The binder, a nanobody, covers a patch of helix, loop and strand on an Asp23/Gls24 family envelope stress response protein from Micromonospora luteifusca.

Target: MTTRPVAGTSPGTNLATGSERHPPDAADVARIAVQAAGLVPGVSVVRPAAVRLDDRSVGLDLHLITWYGHSVPTIAETVRTVVADRVAATTGLSVAVVTVTVDDLLVPGVDVSAAPATVRPEDG

Starting nanobody: QVQLQESGGGLVQAGGSLRLSCAASGRISSNYSMGWFRKAPGKEREFVAAIILGFGITYYADSVKGRFAFSRDNAKNTVYLQMNSLKPEDTAVYYCVAYAPTEYGDGSVRPSEYWGQGTQVTVSS

The predicted pose of the binder on its target:
């Protein structure tokens, strides 16, 4: 990241969301990616993304924790698709790769006191 | 805070169709996702279908692909699940769920989940 995130913009027009007209930097891409991943059902936590930002392309490494009882391969594929689509649509960058790793599974009703999770039907 | 209300469940013969509705009250933004889970007696809760509202991307469990279709009414904060070619194995309580991302200062996201009360679908032979 630059010392002046707003001032470090390239001269090219940026189609990022909002009225900020800076080119997307790695922090912008990471934020977009983790928010998109968090929309996929079954995801409990999305850890901060690792971003490799190239001239016009981006590579992403995502780490998730998921709730037990979900198909991990299905969550991972959905996250790859949703993140790639959202990053490309929001930033105009070419998404070369999205790597998704599921680090852990949480059992519903087990201690999640560090998480802001809402109540879910435990037995339903 | 979001409250969800399912409707449209009922009893139907195998091969029949039902349409479930999930109406959201409270604040729903385009960066939420909404979806359906189901719970049958003796089985774990199963993901059925979801839509990412801002993108309109839909996703289905393998067990329902080609038979179930997601749609939405933009003006009414309502999503629908059209269930066709129903099988006895589809018998379950169907729950609507909404996911809202919550971003933390360390760059992580933990989604907030909002669940409806469920609607019973029973498919007889």
């Amino acid at each position: 990241m630059t010392t002046r995130p707003v001032a470090g913009t390239s001269p090219g027009t940026n189609l990022a969301t909002g009225s900020e007209r800076h080119p997307p930097d790695a922090a912008d891409v990471a934020r977009i990616a983790v928010q998109a991943a968090g929309l996929v059902p079954g995801v409990s936590v999305v850890r901060p993304a690792a971003v490799r930002l190239d001239d016009r392309s981006v590579g992403l490494d995502l780490h998730l924790i998921t709730w037990y009882g979900h198909s991990v391969p299905t969550i991972a594929e959905t996250v790859r698709t949703v993140v790639a689509d959202r990053v490309a649509a929001t930033t105009g960058l070419s998404v070369a790769v999205v790597t998704v790793t599921v680090d852990d599974l949480l059992v519903p009703g087990v201690d999640v006191s560090a998480a802001p999770a809402t109540v879910r039907p435990e037995d339903g | 805070q979001v409250q969800l209300q399912e409707s449209g469940g009922g009893l139907v013969q195998a091969g029949g169709s039902l349409r479930l509705s999930c109406a959201a009250s409270g604040r729903i933004s385009s960066n939420y996702s909404m979806g359906w889970f189901r719970k049958a007696p003796g089985k774990e809760r199963e993901f059925v279908a979801a839509i990412i509202l801002g993108f309109g991307i839909t996703y289905y469990a393998d067990s329902v692909k080609g038979r179930f279709a997601f749609s939405r009414d933009n003006a009414k904060n309502t999503v629908y699940l059209q269930m066709n070619s129903l099988k006895p194995e589809d018998t379950a309580v169907y729950y609507c769920v909404a996911y809202a991302p919550t971003e933390y200062g360390d760059g992580s996201v933990r989604p907030s989940e909002y669940w409806g009360q469920g609607t019973q679908v029973t498919v007889s032979s």

At the outset, binder Phe37, Phe47, Ala50 and Tyr99 surround Pro41 in a target loop. CDR2 reaches the target's helices at Leu39, Thr78 and Arg86, while CDR3 pairs its Val109 backbone with that of target Val46. Numbering is sequential along each chain, with no antibody scheme, and residues belong to the binder unless assigned to the target. All structures and effects on binding are computed, and none has been tested by experiment.

## Round 1: Positions 55, 103, 107 and 111

Phe55→Tyr, Glu103→Asp, Gly107→Lys and Pro111→Ala leave computed binding about level, so the starting design remains the incumbent, the best so far. In a shifted pose, Ala111 forms a backbone hydrogen bond with target Ser44, Lys107 meets target Pro48, and Tyr55 trades target Asp85 for Leu39. The shorter Asp103 lets go of target Arg31 and Gln35, so gains and losses may cancel.

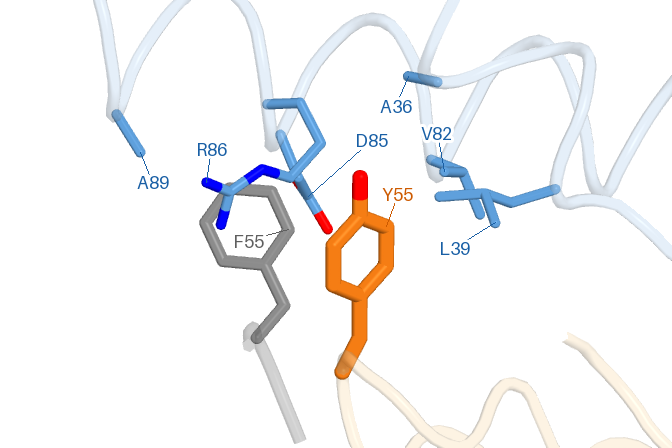
Phe55→Tyr, with the old side chain gray, the new one orange and target residues, including Leu39, Asp85 and Arg86, blue. Dashes in these pictures mark polar contacts in a single prediction; a bond that most other predictions lack is treated as absent in the text.

## Round 2: Positions 55 and 107

With Phe55→Leu and Gly107→Ala, the design ranks far worse. The incumbent's Phe55 rests against target Asp85 and Arg86, and Gly107 grazes target Val34 and Pro48. The variant cannot be placed reliably; losing either the aromatic ring or glycine's flexibility could be responsible.

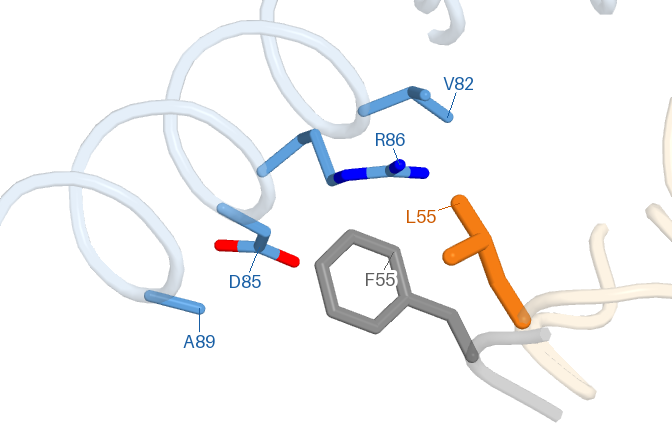
Phe55→Leu beside target Val82, Asp85 and Arg86.

## Round 3: Positions 59 and 106

Tyr59→Leu and Asp106→Val make no clear difference to the ranking and are not kept. Leucine takes over the contact with target Thr78, and position 106 still only brushes target Pro48. Contacts with target Gln35 and Val45 lapse elsewhere, at little apparent net cost.

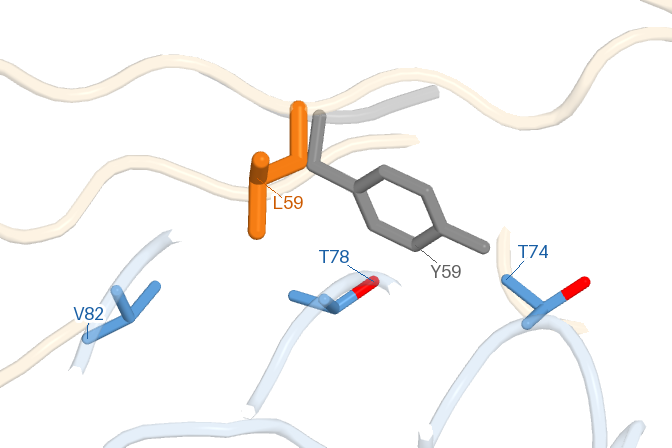
Tyr59→Leu with target Thr74, Thr78 and Val82.

## Round 4: Positions 106 and 113

The pair Asp106→Ile and Glu113→Gly is inferior by the score. Asp106 is peripheral, whereas Glu113 hydrogen-bonds to target Trp67. Removing the side chain beside that ring is a plausible cause, but the mutations are not separated and the new pose is uncertain.

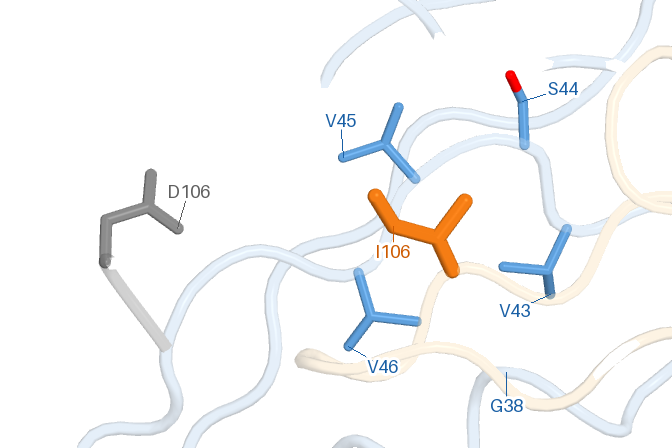
Asp106→Ile, overlaid on the earlier pose, with target Ser44, Val45 and Val46.

## Round 5: Position 101

Pro101→Phe makes the nanobody less likely to bind, by the model. Proline lies against target Leu39 and restricts the CDR3 backbone. Phenylalanine may crowd that spot or loosen the loop, though no dependable pose shows which.

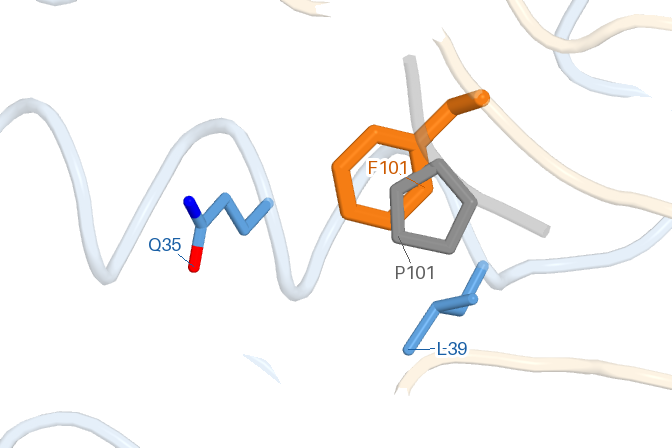
Pro101→Phe near target Gln35 and Leu39.

## Round 6: Positions 32 and 111

With Tyr32→Arg and Pro111→Asn, computed binding goes up, and both mutations enter the incumbent. Position 32 only skims target Leu39, before and after. Where Pro111 simply leans on target Gly38, Asn111 hydrogen-bonds to the backbone of target Gly38 and Val43 and pairs its own backbone with target Ser44.

Proline has no hydrogen to donate to such bonds, while asparagine offers both side-chain and backbone donors. That probably suits this exposed target backbone, although the pose also shifts and Arg32 may contribute.

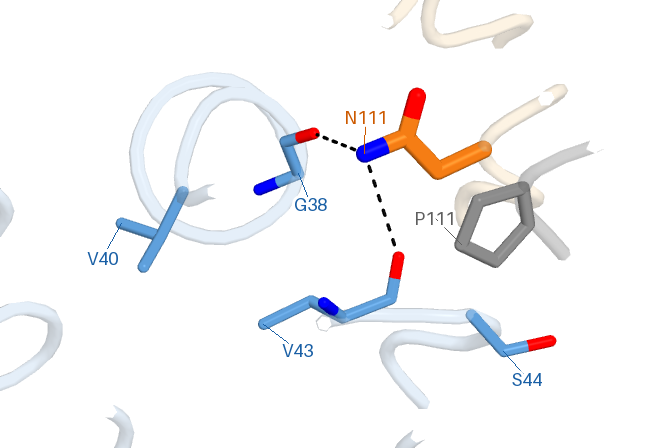
Pro111→Asn among target Gly38, Val43 and Ser44.

## Round 7: Positions 31 and 103

Asn31→Val with Glu103→Asp ranks better and is carried forward. Val31 gives up a faint contact with target Leu39, and Pro101 leaves that residue too as the pose moves. Asp103 adds a hydrogen bond to target Gln35, which the incumbent's glutamate merely touches. The bond may help, but the same mutation makes no lasting contact in round 1, so its role appears to depend on context.

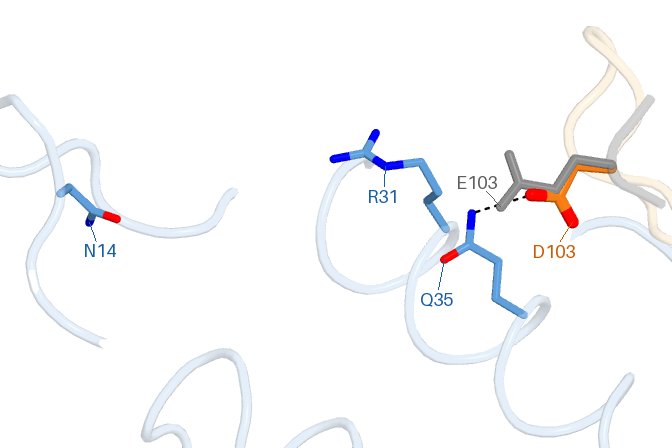
Glu103→Asp with target Arg31 and Gln35.

## Round 8: Positions 54, 102, 108 and 109

Gly54→Ser, Thr102→Asn, Ser108→Tyr and Val109→Leu together prove superior by the score, giving a new incumbent. Leu109 keeps the backbone bond to target Val46 and exchanges target Val34 for Gln35 and Gly38. Tyr108 meets target Arg47 and Pro48, as serine does, but offers a broad ring. These larger side chains may fill the surface better, since Ser54 scarcely reaches the target and Asn102 has no stable contact.

The pose adjusts, bringing Phe37 to target Gly69 and Tyr59 to target Pro41 and Thr74, while Asp103 releases target Gln35.

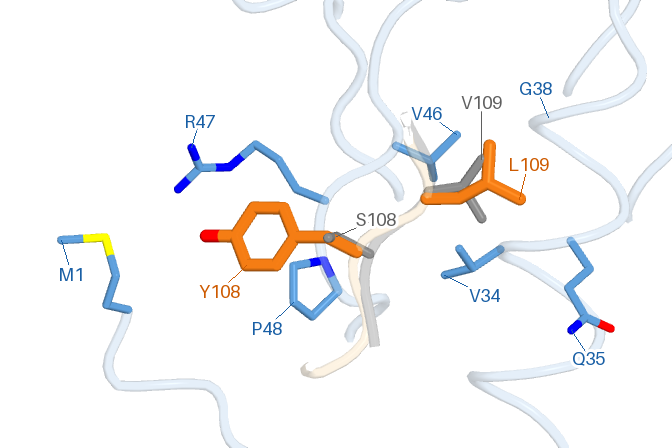
Val109→Leu and Ser108→Tyr with target Gln35, Gly38, Val46, Arg47 and Pro48.

## Round 9: Positions 104, 106, 109 and 112

Tyr104→Arg, Asp106→Tyr, Leu109→Ser and Ser112→Glu send computed binding sharply down. Arg104 loses the tyrosine's contacts with target Arg31 and Val34, possibly through charge repulsion. Ser109 loses both leucine's packing and the backbone bond to target Val46. Positions 106 and 112 are marginal contacts to begin with, so the other two mutations are the likelier causes.

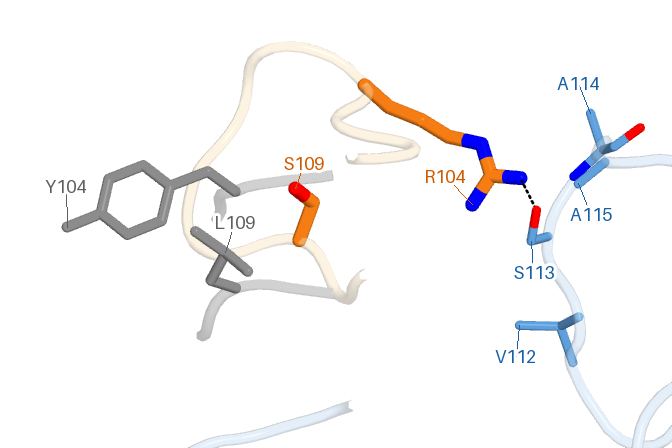
Leu109→Ser and Tyr104→Arg, with the old binder overlaid on the new pose, near target Val112 to Ala115.

## Round 10: Position 107

Gly107→Ser, on its own, ranks far worse. Glycine sits lightly against target Val34, Val46, Arg47 and Pro48. Serine settles on target Pro48, while Phe37 leaves target Gly69 and Glu113 gains a hydrogen bond to target His70. These modest changes do not explain so large a drop. The present loop may need glycine's backbone freedom, although round 1 tolerates lysine here among different neighbors.

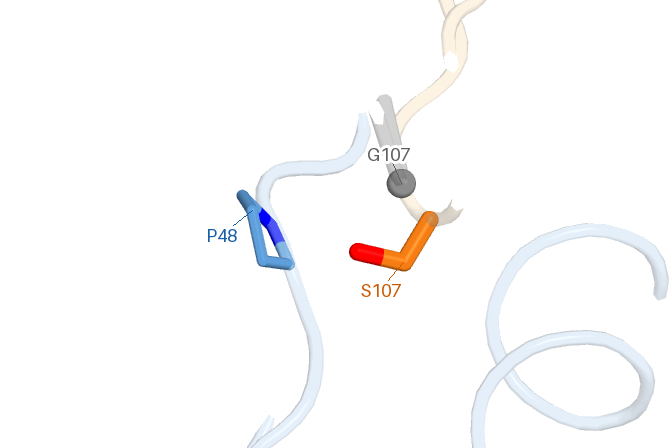
Gly107→Ser next to target Pro48.

## Round 11: Positions 99 and 111

Tyr99→Ile and Asn111→Lys leave the design much less likely to bind, by the model. Tyr99 contacts target Pro41, Gly42 and Trp67 and hydrogen-bonds to target His70. Isoleucine lacks its ring and hydroxyl, and lysine seems a poor substitute for the short amide that grips the target backbone. The variant finds no convincing placement.

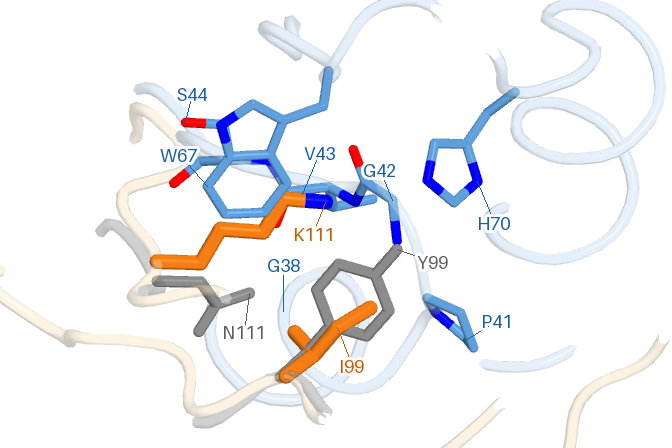
Asn111→Lys and Tyr99→Ile, overlaid on the earlier pose, with target Pro41, Ser44, Trp67 and His70.

## Round 12: Positions 33, 59, 104 and 112

The set Ser33→Asp, Tyr59→Val, Tyr104→Lys and Ser112→Gly is markedly inferior by the score, and its pose is unresolved. Ser33 hydrogen-bonds to the backbone of target Leu39, where a carboxylate may be unwelcome. The mutations also remove aromatic rings facing target Pro41 and Thr78 on one side and target Arg31 and Val34 on the other, so no single cause stands out.

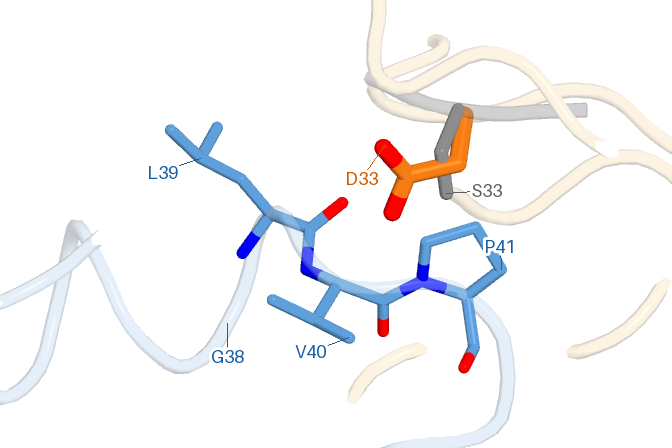
Ser33→Asp, overlaid on the earlier pose, beside target Gly38 to Pro41.

## Round 13: Positions 33, 107, 108 and 111

After Ser33→Leu, Gly107→Pro, Tyr108→Leu and Asn111→His, computed binding falls steeply. No trustworthy pose emerges. The variant gives up the hydroxyl and amide that bond to the target backbone, loses the ring over target Arg47 and Pro48, and replaces a sensitive glycine with rigid proline. Any of these could matter.

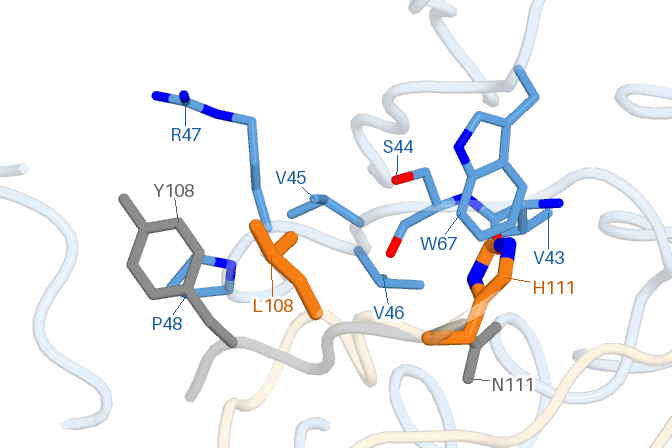
Asn111→His and Tyr108→Leu, overlaid on the earlier pose, along target Val43 to Pro48.

## Round 14: Positions 99, 104, 111 and 113

Combining Tyr99→Asn, Tyr104→Arg, Asn111→Phe and Glu113→Leu yields a design that ranks far worse. Its contacts cannot be read with confidence. Phenylalanine cannot reproduce asparagine's side-chain bonds to target Gly38 and Val43, and the loss of Tyr99 from target Pro41 and Tyr104 from target Arg31 may compound that.

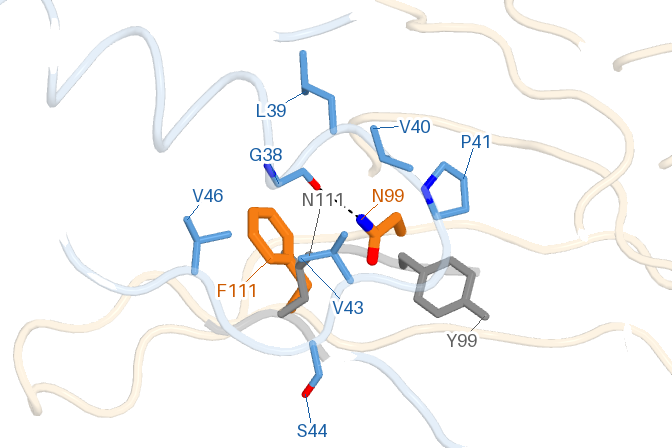
Asn111→Phe and Tyr99→Asn with target Gly38, Pro41, Val43 and Ser44.

## Round 15: Positions 54 and 109

With Ser54→Ala and Leu109→Phe, the model finds binding much less likely. Ala54 sheds only glancing contacts, and Phe109 keeps leucine's partners and backbone bond. However, Tyr108 comes away from target Arg47 and Pro48, and Phe37 from target Gly69. The bulkier ring may fit at its neighbor's expense.

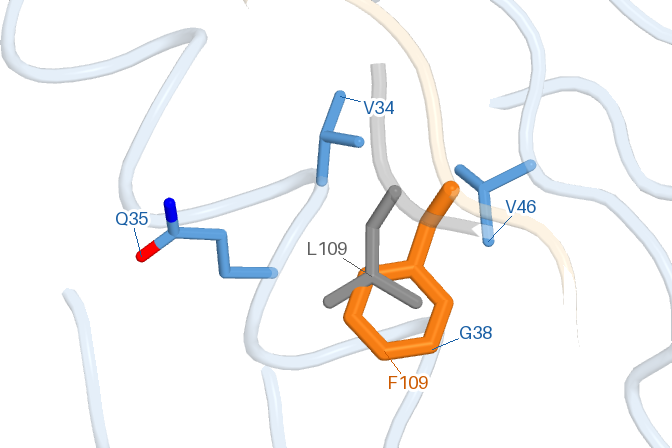
Leu109→Phe among target Val34, Gln35, Gly38 and Val46.

## Round 16: Position 113

Glu113→Ala raises computed binding and joins the incumbent. Alanine still rests on target Trp67, although Ser33 loses its hydrogen bond to target Leu39. A methyl group may supply enough contact with the ring without the cost of partly burying a charge. Glycine, tried with another mutation in round 4, offers no such group.

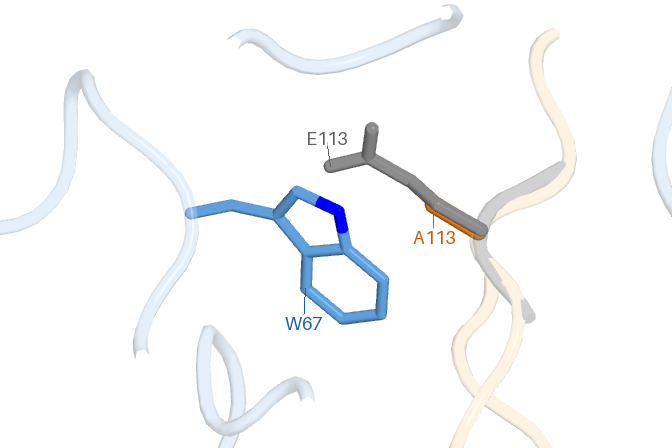
Glu113→Ala, with the old binder overlaid on the new pose, beside target Trp67.

## The resulting design and the target's preferences

The round 16 design is the best overall, ranking far better than the start, with a confidently predicted interface. It carries Asn31→Val, Tyr32→Arg, Gly54→Ser, Thr102→Asn, Glu103→Asp, Ser108→Tyr, Val109→Leu, Pro111→Asn and Glu113→Ala.

Final nanobody: QVQLQESGGGLVQAGGSLRLSCAASGRISSVRSMGWFRKAPGKEREFVAAIILSFGITYYADSVKGRFAFSRDNAKNTVYLQMNSLKPEDTAVYYCVAYAPNDYGDGYLRNSAYWGQGTQVTVSS

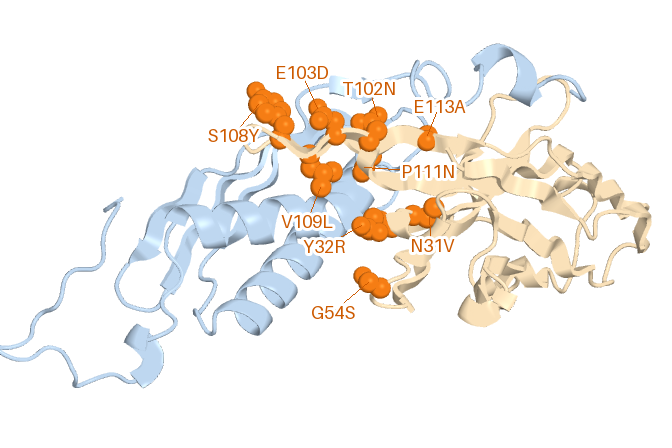
The whole final complex, with the target pale blue, the binder pale orange and side chains that differ from the start as orange spheres.

The predictions favor a CDR3 that pairs with the target's strand at Ser44 and Val46. Along it they favor glycine at 107, tyrosine at 108, a medium aliphatic side chain at 109, asparagine at 111 to bond with exposed backbone, and alanine at 113 against target Trp67. Of these preferences, only those at 107 and 113 rest on single mutations.

Around target Pro41 and His70, the favored designs keep a largely nonpolar cradle of Phe37, Phe47, Ala50, Ile52, Tyr59 and Tyr99, with a small serine at 33. They also retain Pro101 and aromatic rings at 55 and 104 against the target's helices.

The predictions argue against serine at 107 and phenylalanine at 101. On the weaker evidence of combined mutations, they also disfavor serine or phenylalanine at 109, a positive charge at 104, removing the ring at 99, and long or aromatic side chains at 111.